# Minibinder edits against a Streptomyces CdiI immunity protein domain-containing protein

The target is a CdiI immunity protein domain-containing protein from an unclassified Streptomyces.

Target sequence: MATELTGTTALDQCLNNLRDIYFKMMEPPGLRKYFYDEVPCPEAEIERDRVLLLAETLADVLETGLMTTRRIPDTESVGDWRDYCLFIRRHSPVVRDLLVEHPAWWPELRQLEEDECPALEPSSAPSPDDINA

Starting minibinder sequence: MSSFSLAFFSPDLSPSERFLAKIRFASIILEYLRPSSSERSREGLKYLLNFVIRRAEKLIEENGLSDEFVEEVEELKEEVKEVD

Co-folded model of the target and the binder:
Amino acid sequence: MATELTGTTALDQCLNNLRDIYFKMMEPPGLRKYFYDEVPCPEAEIERDRVLLLAETLADVLETGLMTTRRIPDTESVGDWRDYCLFIRRHSPVVRDLLVEHPAWWPELRQLEEDECPALEPSSAPSPDDINA
Amino acid sequence: MSSFSLAFFSPDLSPSERFLAKIRFASIILEYLRPSSSERSREGLKYLLNFVIRRAEKLIEENGLSDEFVEEVEELKEEVKEVD
Repeated sequence: MATELTGTTALDQCLNNLRDIYFKMMEPPGLRKYFYDEVPCPEAEIERDRVLLLAETLADVLETGLMTTRRIPDTESVGDWRDYCLFIRRHSPVVRDLLVEHPAWWPELRQLEEDECPALEPSSAPSPDDINA
Repeated sequence: MSSFSLAFFSPDLSPSERFLAKIRFASIILEYLRPSSSERSREGLKYLLNFVIRRAEKLIEENGLSDEFVEEVEELKEEVKEVD
């Protein structure tokens, strides 16, 4: 029984699918901002349909990878995948709206723990140790 | 055959071919990371890049790929550190 190999292969297959989505994001006119930069889904009919389709596809891939992480012993890859999923959920209004509007479609992605590896710790507010003395 | 089938389900790829695909993807991500001015885009691309690199490392380890592949991954990791 090669159950361990199956889980690892499934995560790599999710990565292959993510790569194809990434290339779609980079095609003109450029869709990456809707997933990385907090830009709301456009209202124009054709552009909106493209963004929604890509967002649903991305959510499917992320969800599948999260389900797969339960089956692999590689905790570091699991962590990296989860970090990317959290980044997308935090920075993509269209993905968040889909998760809220369709709470049963992507339950793992919707319920993913918000691990605050908190980039907002106040102790670093200024960067005074720049060499600009 | 449908392009969907061929693009995503190519189970006959060798470990070296799967490694090459990951390295090529990582290199493309890195190319967009360098000129990006958006801090959010840089953060997200770094998460993705780290994940891709780690999967390439696991592929080397799990398949016993030669030191040439290790050297290529280590060079890429150094380039990632230099992007900031």

Every structure and binding outcome described here comes from computational prediction, not from measurement.

## Binder helix 3 and the loops

The first trial makes two edits in helix 3 of the binder, R40->Q and R54->N, and computed binding goes down. In the parent sequence, R40 rests against target E38 and H91, while R54 lies along target E76 and S77 and forms salt bridges with E76 and D80. The variant has no reliable pose. Removing positive charge beside these acidic residues is a plausible cause, although the two edits cannot be separated. The starting design remains the parent sequence.

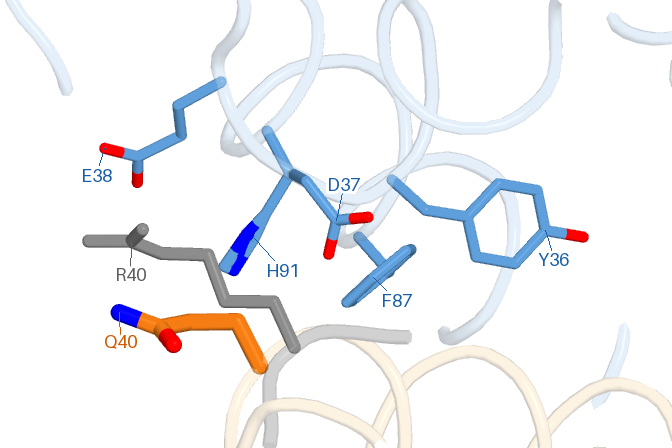
Binder edit R40->Q near target D37, E38 and H91, with the old side chain in gray, the new one in orange and target residues in blue. Only one of the repeated predictions is pictured each time, with dashes for its possible hydrogen bonds; the discussion ignores those that don't recur across predictions.

Trial 2 combines S36->D and S38->T in the loop before helix 3, leaving computed binding essentially unchanged. Binder S36 only grazes target R32, and the aspartate finds no lasting partner. T38 retains a hydroxyl group and, like the serine, hydrogen-bonds to target D37. Neither edit is kept.

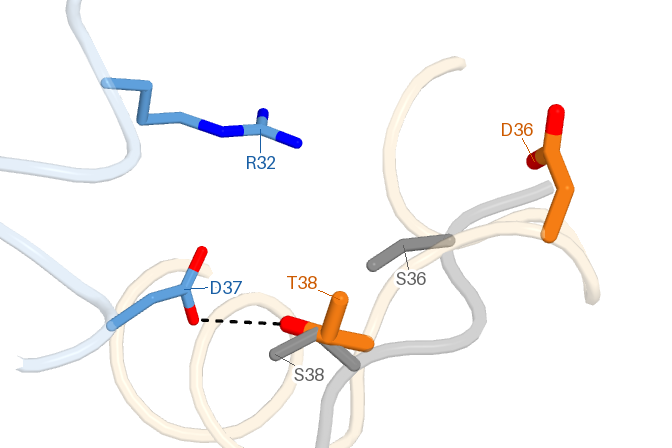
Binder edits S38->T and S36->D with target R32 and D37.

In trial 3, P11->R, I28->L and S41->D together are computed to be neutral. Binder loop position 11 makes no stable contact with either side chain, and L28 in helix 2 meets target F23 just as the isoleucine does. Near the start of helix 3, D41 trades the serine's hydrogen bonds to target D37 for a salt bridge with target R32, but its negative charge sits close to that of D37. Elsewhere, binder R18 replaces R55 as the partner of target D12, and binder S38 and R40 lose contacts with target D37 and E38, respectively. Gains and losses appear to cancel, and the parent sequence stands.

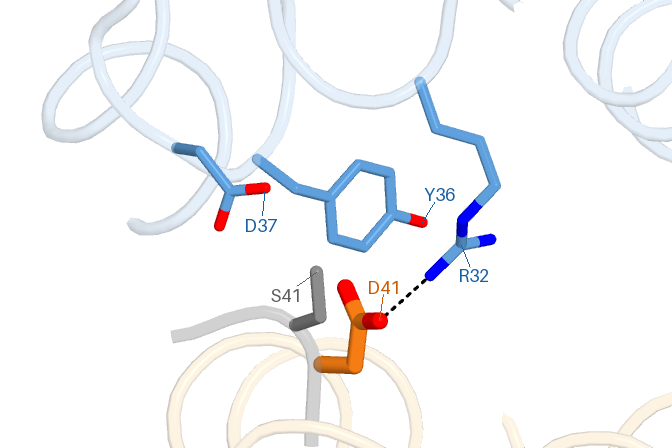
Binder edit S41->D with target R32, Y36 and D37.

## Helix 3 opposite target L15, D80 and Y84

Trial 4 makes the single edit V52->W, which is predicted to diminish binding sharply. Binder V52 sits against target L15, a leucine also contacted by binder F25, F51 and R55. With tryptophan, the prediction does not settle on a bound arrangement. The site probably has no room for a large indole ring, and the valine stays.

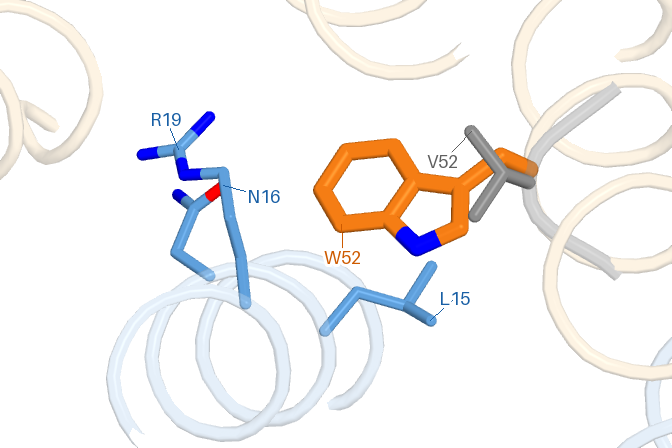
Binder edit V52->W with target L15, N16 and R19.

The edits of trial 5, N50->R, R55->M and K58->V, are computed to be unfavorable as a set. In the parent sequence, N50 hardly reaches target D80. Binder R55 does much more: it forms salt bridges with target D12 and D74, hydrogen-bonds to S77 and leans on L15. Binder K58 also pairs with target D74. The variant's pose is uncertain, and the edits are dropped. Methionine and valine cannot make those salt bridges, which may account for the loss, but the trial does not show what each edit contributes.

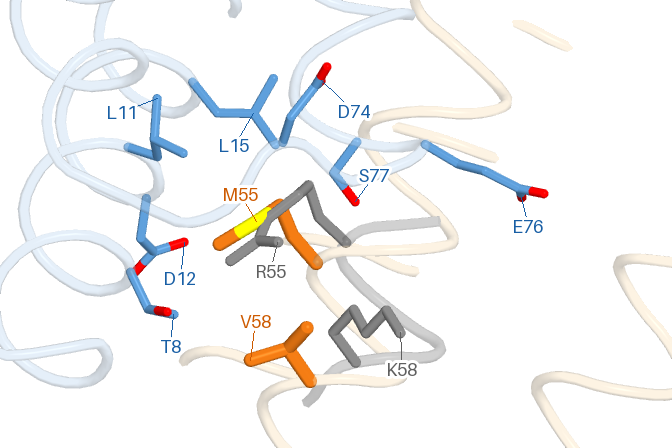
Binder edits R55->M and K58->V with target residues including D12, L15, D74 and S77.

With N50->D alone in trial 6, computed binding goes down. The binder's asparagine has only a marginal contact with target D80, so there is little to lose directly, yet the variant cannot be placed with confidence. A likely explanation is that the new negative charge is repelled by this acidic part of the target. The edit is not adopted.

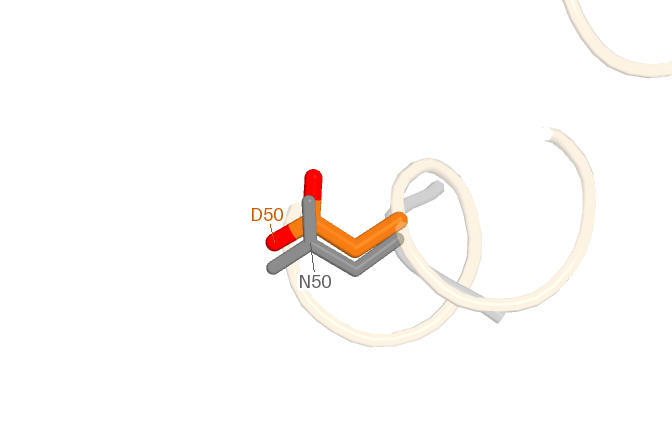
Binder edit N50->D, with no target residue close enough to be drawn.

Trial 7 brings together I29->L, E43->L and R55->N, and the predicted complex is inferior by the score. Binder I29 in helix 2 only brushes target Y22, and E43 in helix 3 lies against target F87. Asparagine at binder position 55 is neutral and too short to be expected to span target D12 and D74 as arginine does. That edit is the most obvious suspect, but the variant gives no dependable structure, and the leucines may share the cost. All three are discarded.

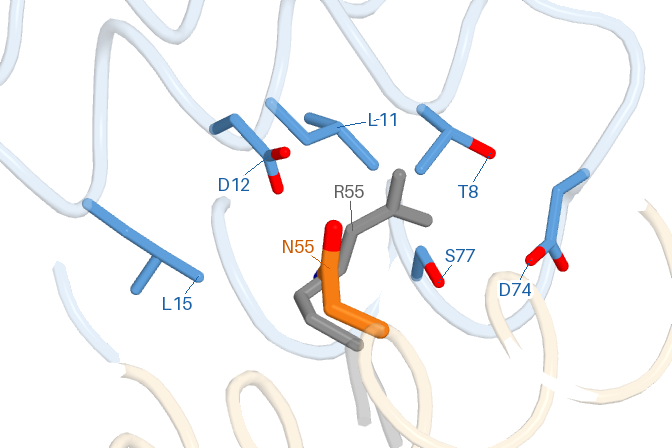
Binder edit R55->N with target residues including D12, L15, D74 and S77.

In trial 8, F8->M and L48->Y cause a large fall in computed binding. Binder F8, in helix 1, is at the fringe of the interface near target N16, N17 and D20. Binder L48 is central, nestled against target L18 and Y84. No convincing pose emerges. A bulkier ring with a polar hydroxyl may fit poorly where the leucine sits, though an effect of M8 on the binder's own fold cannot be excluded. The parent sequence is unchanged.

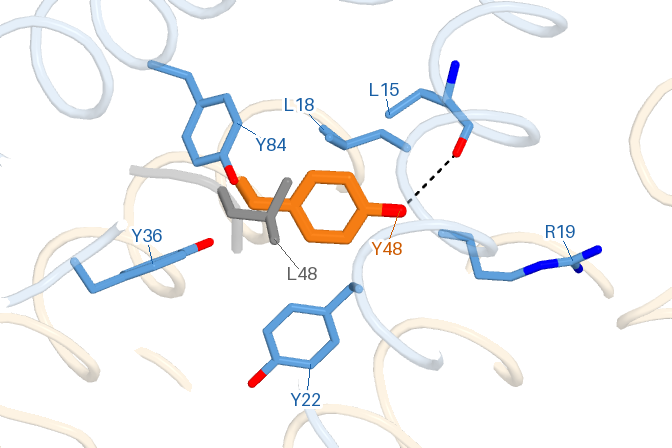
Binder edit L48->Y with target residues including L18, Y22, Y36 and Y84.

## Helices 2 and 3 along the target face

Trial 9 introduces A21->S, L45->Y and E62->L, with no appreciable change in computed binding. In helix 2, S21 turns a glancing contact with target R19 into a hydrogen bond. In helix 3, Y45 preserves the leucine's packing against target Y22 and Y36 and adds a hydrogen bond to target R32, while L62 settles against target T8, which the glutamate scarcely reaches. Binder L33 also engages target Y22, M26 and R32, but binder I28 loses target F23. The contacts do not explain why these additions bring no net gain, and the edits are not kept.

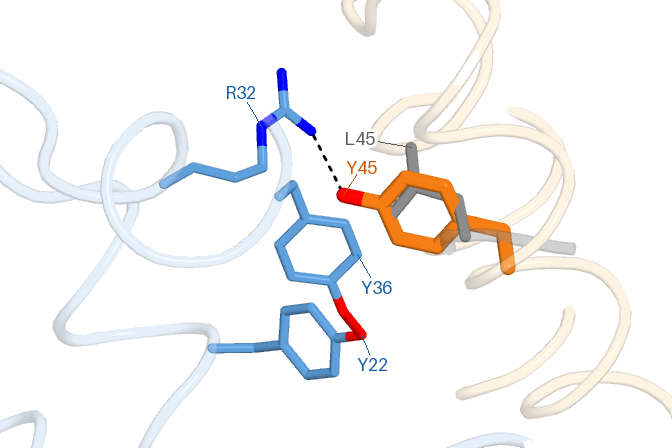
Binder edit L45->Y with target Y22, R32 and Y36.

Together, I28->V, N50->F and R55->E in trial 10 are predicted to diminish binding. Valine shortens the side chain that meets target F23, phenylalanine places a nonpolar ring near target D80, and glutamate reverses the charge that pairs with target D12 and D74. Each could be harmful, the charge reversal most evidently. The variant has no trustworthy pose to help distinguish them, and it is set aside.

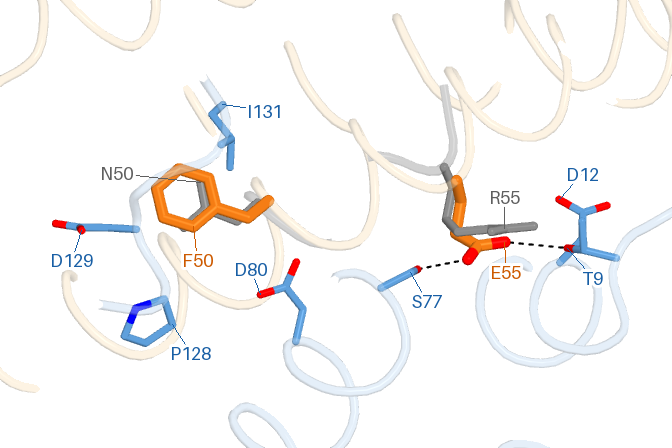
Binder edits R55->E and N50->F with target residues including D12, S77, D80 and I131.

Trial 11 pairs R54->S with R55->M, and computed binding again goes down. Between them, these adjacent binder arginines form salt bridges with target D12, D74, E76 and D80. Methionine might preserve the nonpolar contact with target L15, but neither replacement is charged, and the binder's position becomes uncertain. Both arginines stay. The results so far suggest that this stretch needs positive charge, although neither arginine is edited in isolation.

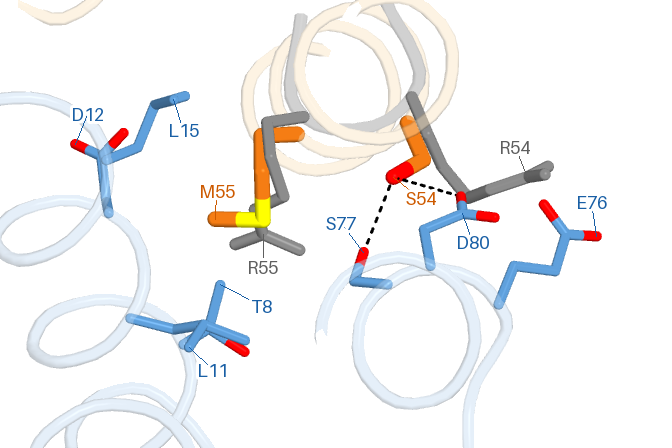
Binder edits R55->M and R54->S with target residues including D12, L15, E76 and D80.

## The R32 and D74 regions of the target

The single edit of trial 12, S41->L, is predicted to boost binding greatly. The binder gives up the serine's hydrogen bonds to target D37, and the leucine packs against target R32 and Y36 instead. Salt bridges also appear between binder R40 and target D37, and between binder K58 and target E76. Covering the tyrosine ring and the arginine's aliphatic stem seems to be worth more than the serine's polar contacts. This variant becomes the parent sequence.

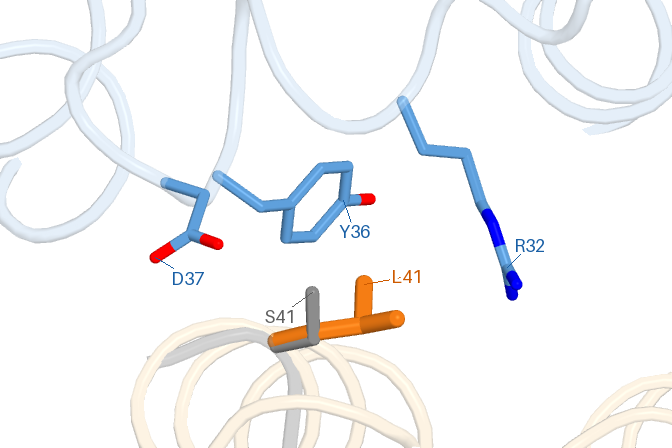
Binder edit S41->L with target R32, Y36 and D37.

Trial 13 makes the edit K58->A, which is computed to be unfavorable. Binder K58, late in helix 3, forms salt bridges with target D74 and E76, whereas alanine has no persistent contact with the target. Because this edit is made alone, it is direct evidence for the value of the lysine, most likely through its reach and charge. K58 is retained.

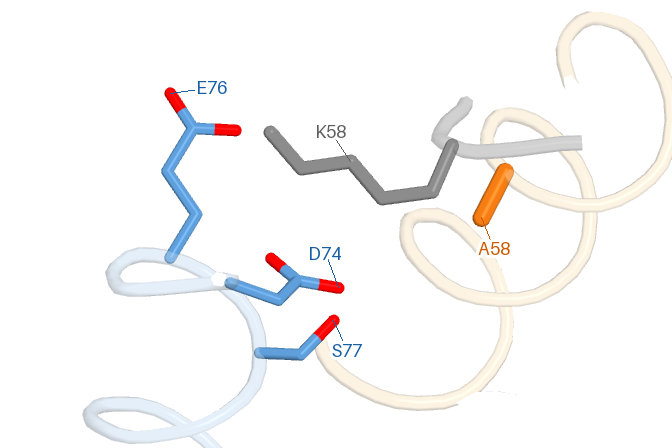
Binder edit K58->A with target D74, E76 and S77.

With P11->R and Y32->H in trial 14, computed binding goes up. Binder R11 makes only a faint contact with target Q13. In helix 2, H32 keeps the tyrosine's contact with target M26 and adds both packing and a hydrogen bond with target Y22. Binder I29 loses its contact with that residue, and binder R55 loses a hydrogen bond to the backbone of target T8. The compact, polar histidine ring is the more plausible source of the gain, but it is not tested alone. Both edits enter the parent sequence.

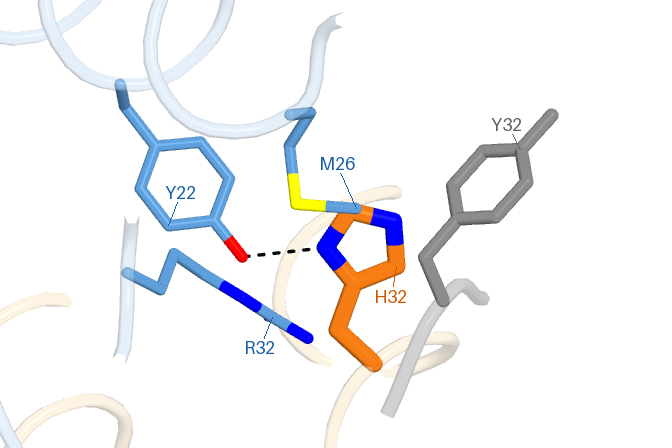
Binder edit Y32->H with target Y22, M26 and R32.

Trial 15 applies L41->E, and computed binding holds about level. The glutamate still lies against target Y36 and replaces the leucine's packing on target R32 with a salt bridge. Binder L45 gains contact with target R32, and binder L48 with target Y22. Position 41 therefore need not be hydrophobic. Leucine and glutamate both reach target Y36, unlike serine or the aspartate of trial 3, so reach may matter more than polarity. L41 stays in the parent sequence.

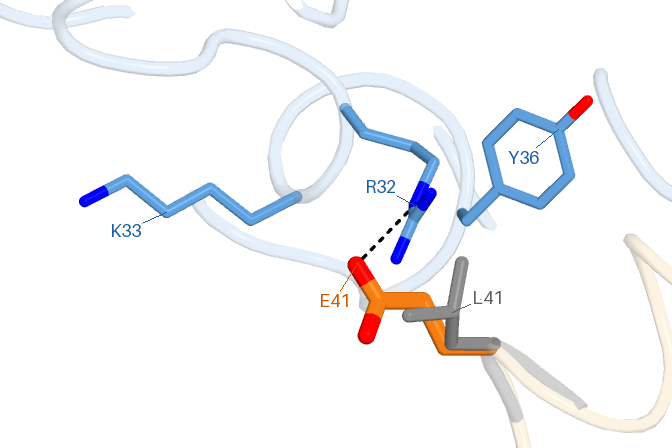
Binder edit L41->E with target R32, K33 and Y36.

## Helix 3 from target H91 to the C-terminal tail and L15

Trial 16 makes three edits in helix 3, R40->I, N50->R and E57->K, and the predicted complex is superior by the score. Binder I40 gives up the arginine's contacts with target D37 and E38, including the salt bridge to D37, and packs against target F87 and H91. R50 reaches much farther than the asparagine, forming salt bridges with target D80 and D83 and lying against P126 and I131. K57 hydrogen-bonds to the backbone of target N132 and A133, where the glutamate has no regular partner. Binder E43 and K46 also gain contacts around target A125 and P126.

Recruiting the target's C-terminal tail may underlie the improvement, but no single edit can be credited. N50->R is also part of the unfavorable set in trial 5, where R55 and K58 are removed, so it does not ensure a gain by itself. All three edits are carried forward.

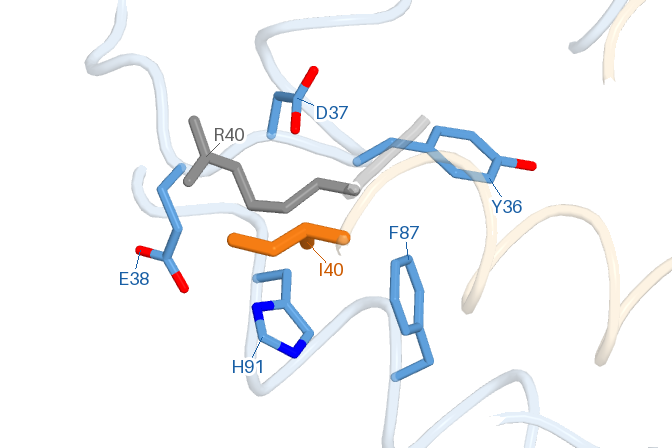
Binder edit R40->I with target residues including D37, E38, F87 and H91.

In trial 17, S16->A and V52->T are computed to be strongly unfavorable. Binder S16, in helix 2, has no sustained contact with the target, while V52 packs against target L15. The variant yields no credible pose. Threonine is close to valine in size but puts a hydroxyl against a nonpolar surface. Taken with the tryptophan result, this suggests that position 52 needs a side chain that is both small and hydrophobic, although S16->A may contribute by altering the start of helix 2. Neither edit is kept.

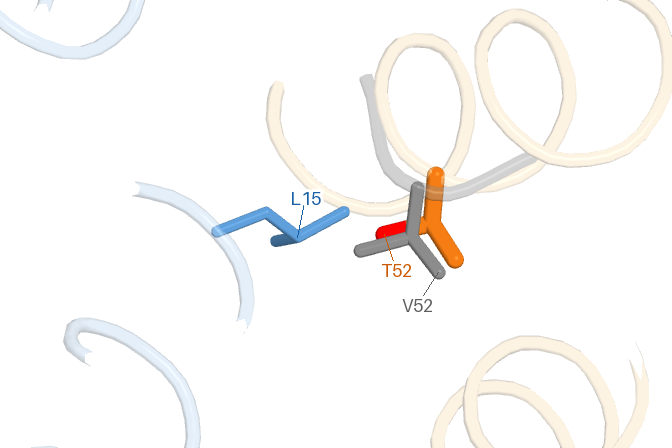
Binder edit V52->T, laid onto the pose of the parent sequence, with target L15.

## What the target favors

The best design overall is that of trial 16, carrying P11->R, Y32->H, R40->I, S41->L, N50->R and E57->K. Its interface is confidently predicted, and its computed binding is far above that of the starting design.

Final minibinder sequence: MSSFSLAFFSRDLSPSERFLAKIRFASIILEHLRPSSSEILREGLKYLLRFVIRRAKKLIEENGLSDEFVEEVEELKEEVKEVD

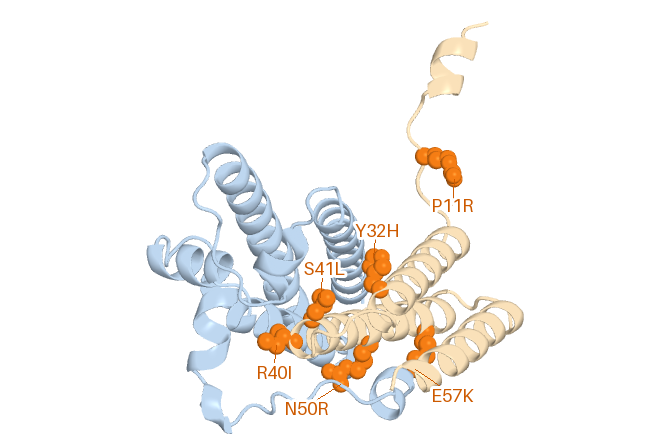
The whole final complex, with the target in pale blue, the binder in pale orange and the side chains that differ from the start as orange spheres.

The predictions favor a nonpolar core built mainly on helix 3. Binder F25, L48, F51 and V52 cover the target surface around L15 and L18, while binder Y47 lies against target Y84 and F87. Of these, only positions 48 and 52 are edited, and the results support keeping leucine and valine.

Beside this core, the predictions favor long, positively charged side chains at binder positions 50, 54, 55 and 58, facing target D12, D74, E76, D80 and D83. Binder K46, R50 and K57 also hold the target's tail. Toward the other end, position 41 does best with a side chain that reaches both target R32 and Y36, either leucine or glutamate. Binder I40 against target F87 and H91, and binder H32 against target Y22 and M26, belong to favorable combinations but are not tested separately.

The changes to avoid, according to the predictions, are added bulk or polarity at binder positions 48 and 52, negative charge at 50 or 55, and loss of the basic side chains at 54, 55 and 58.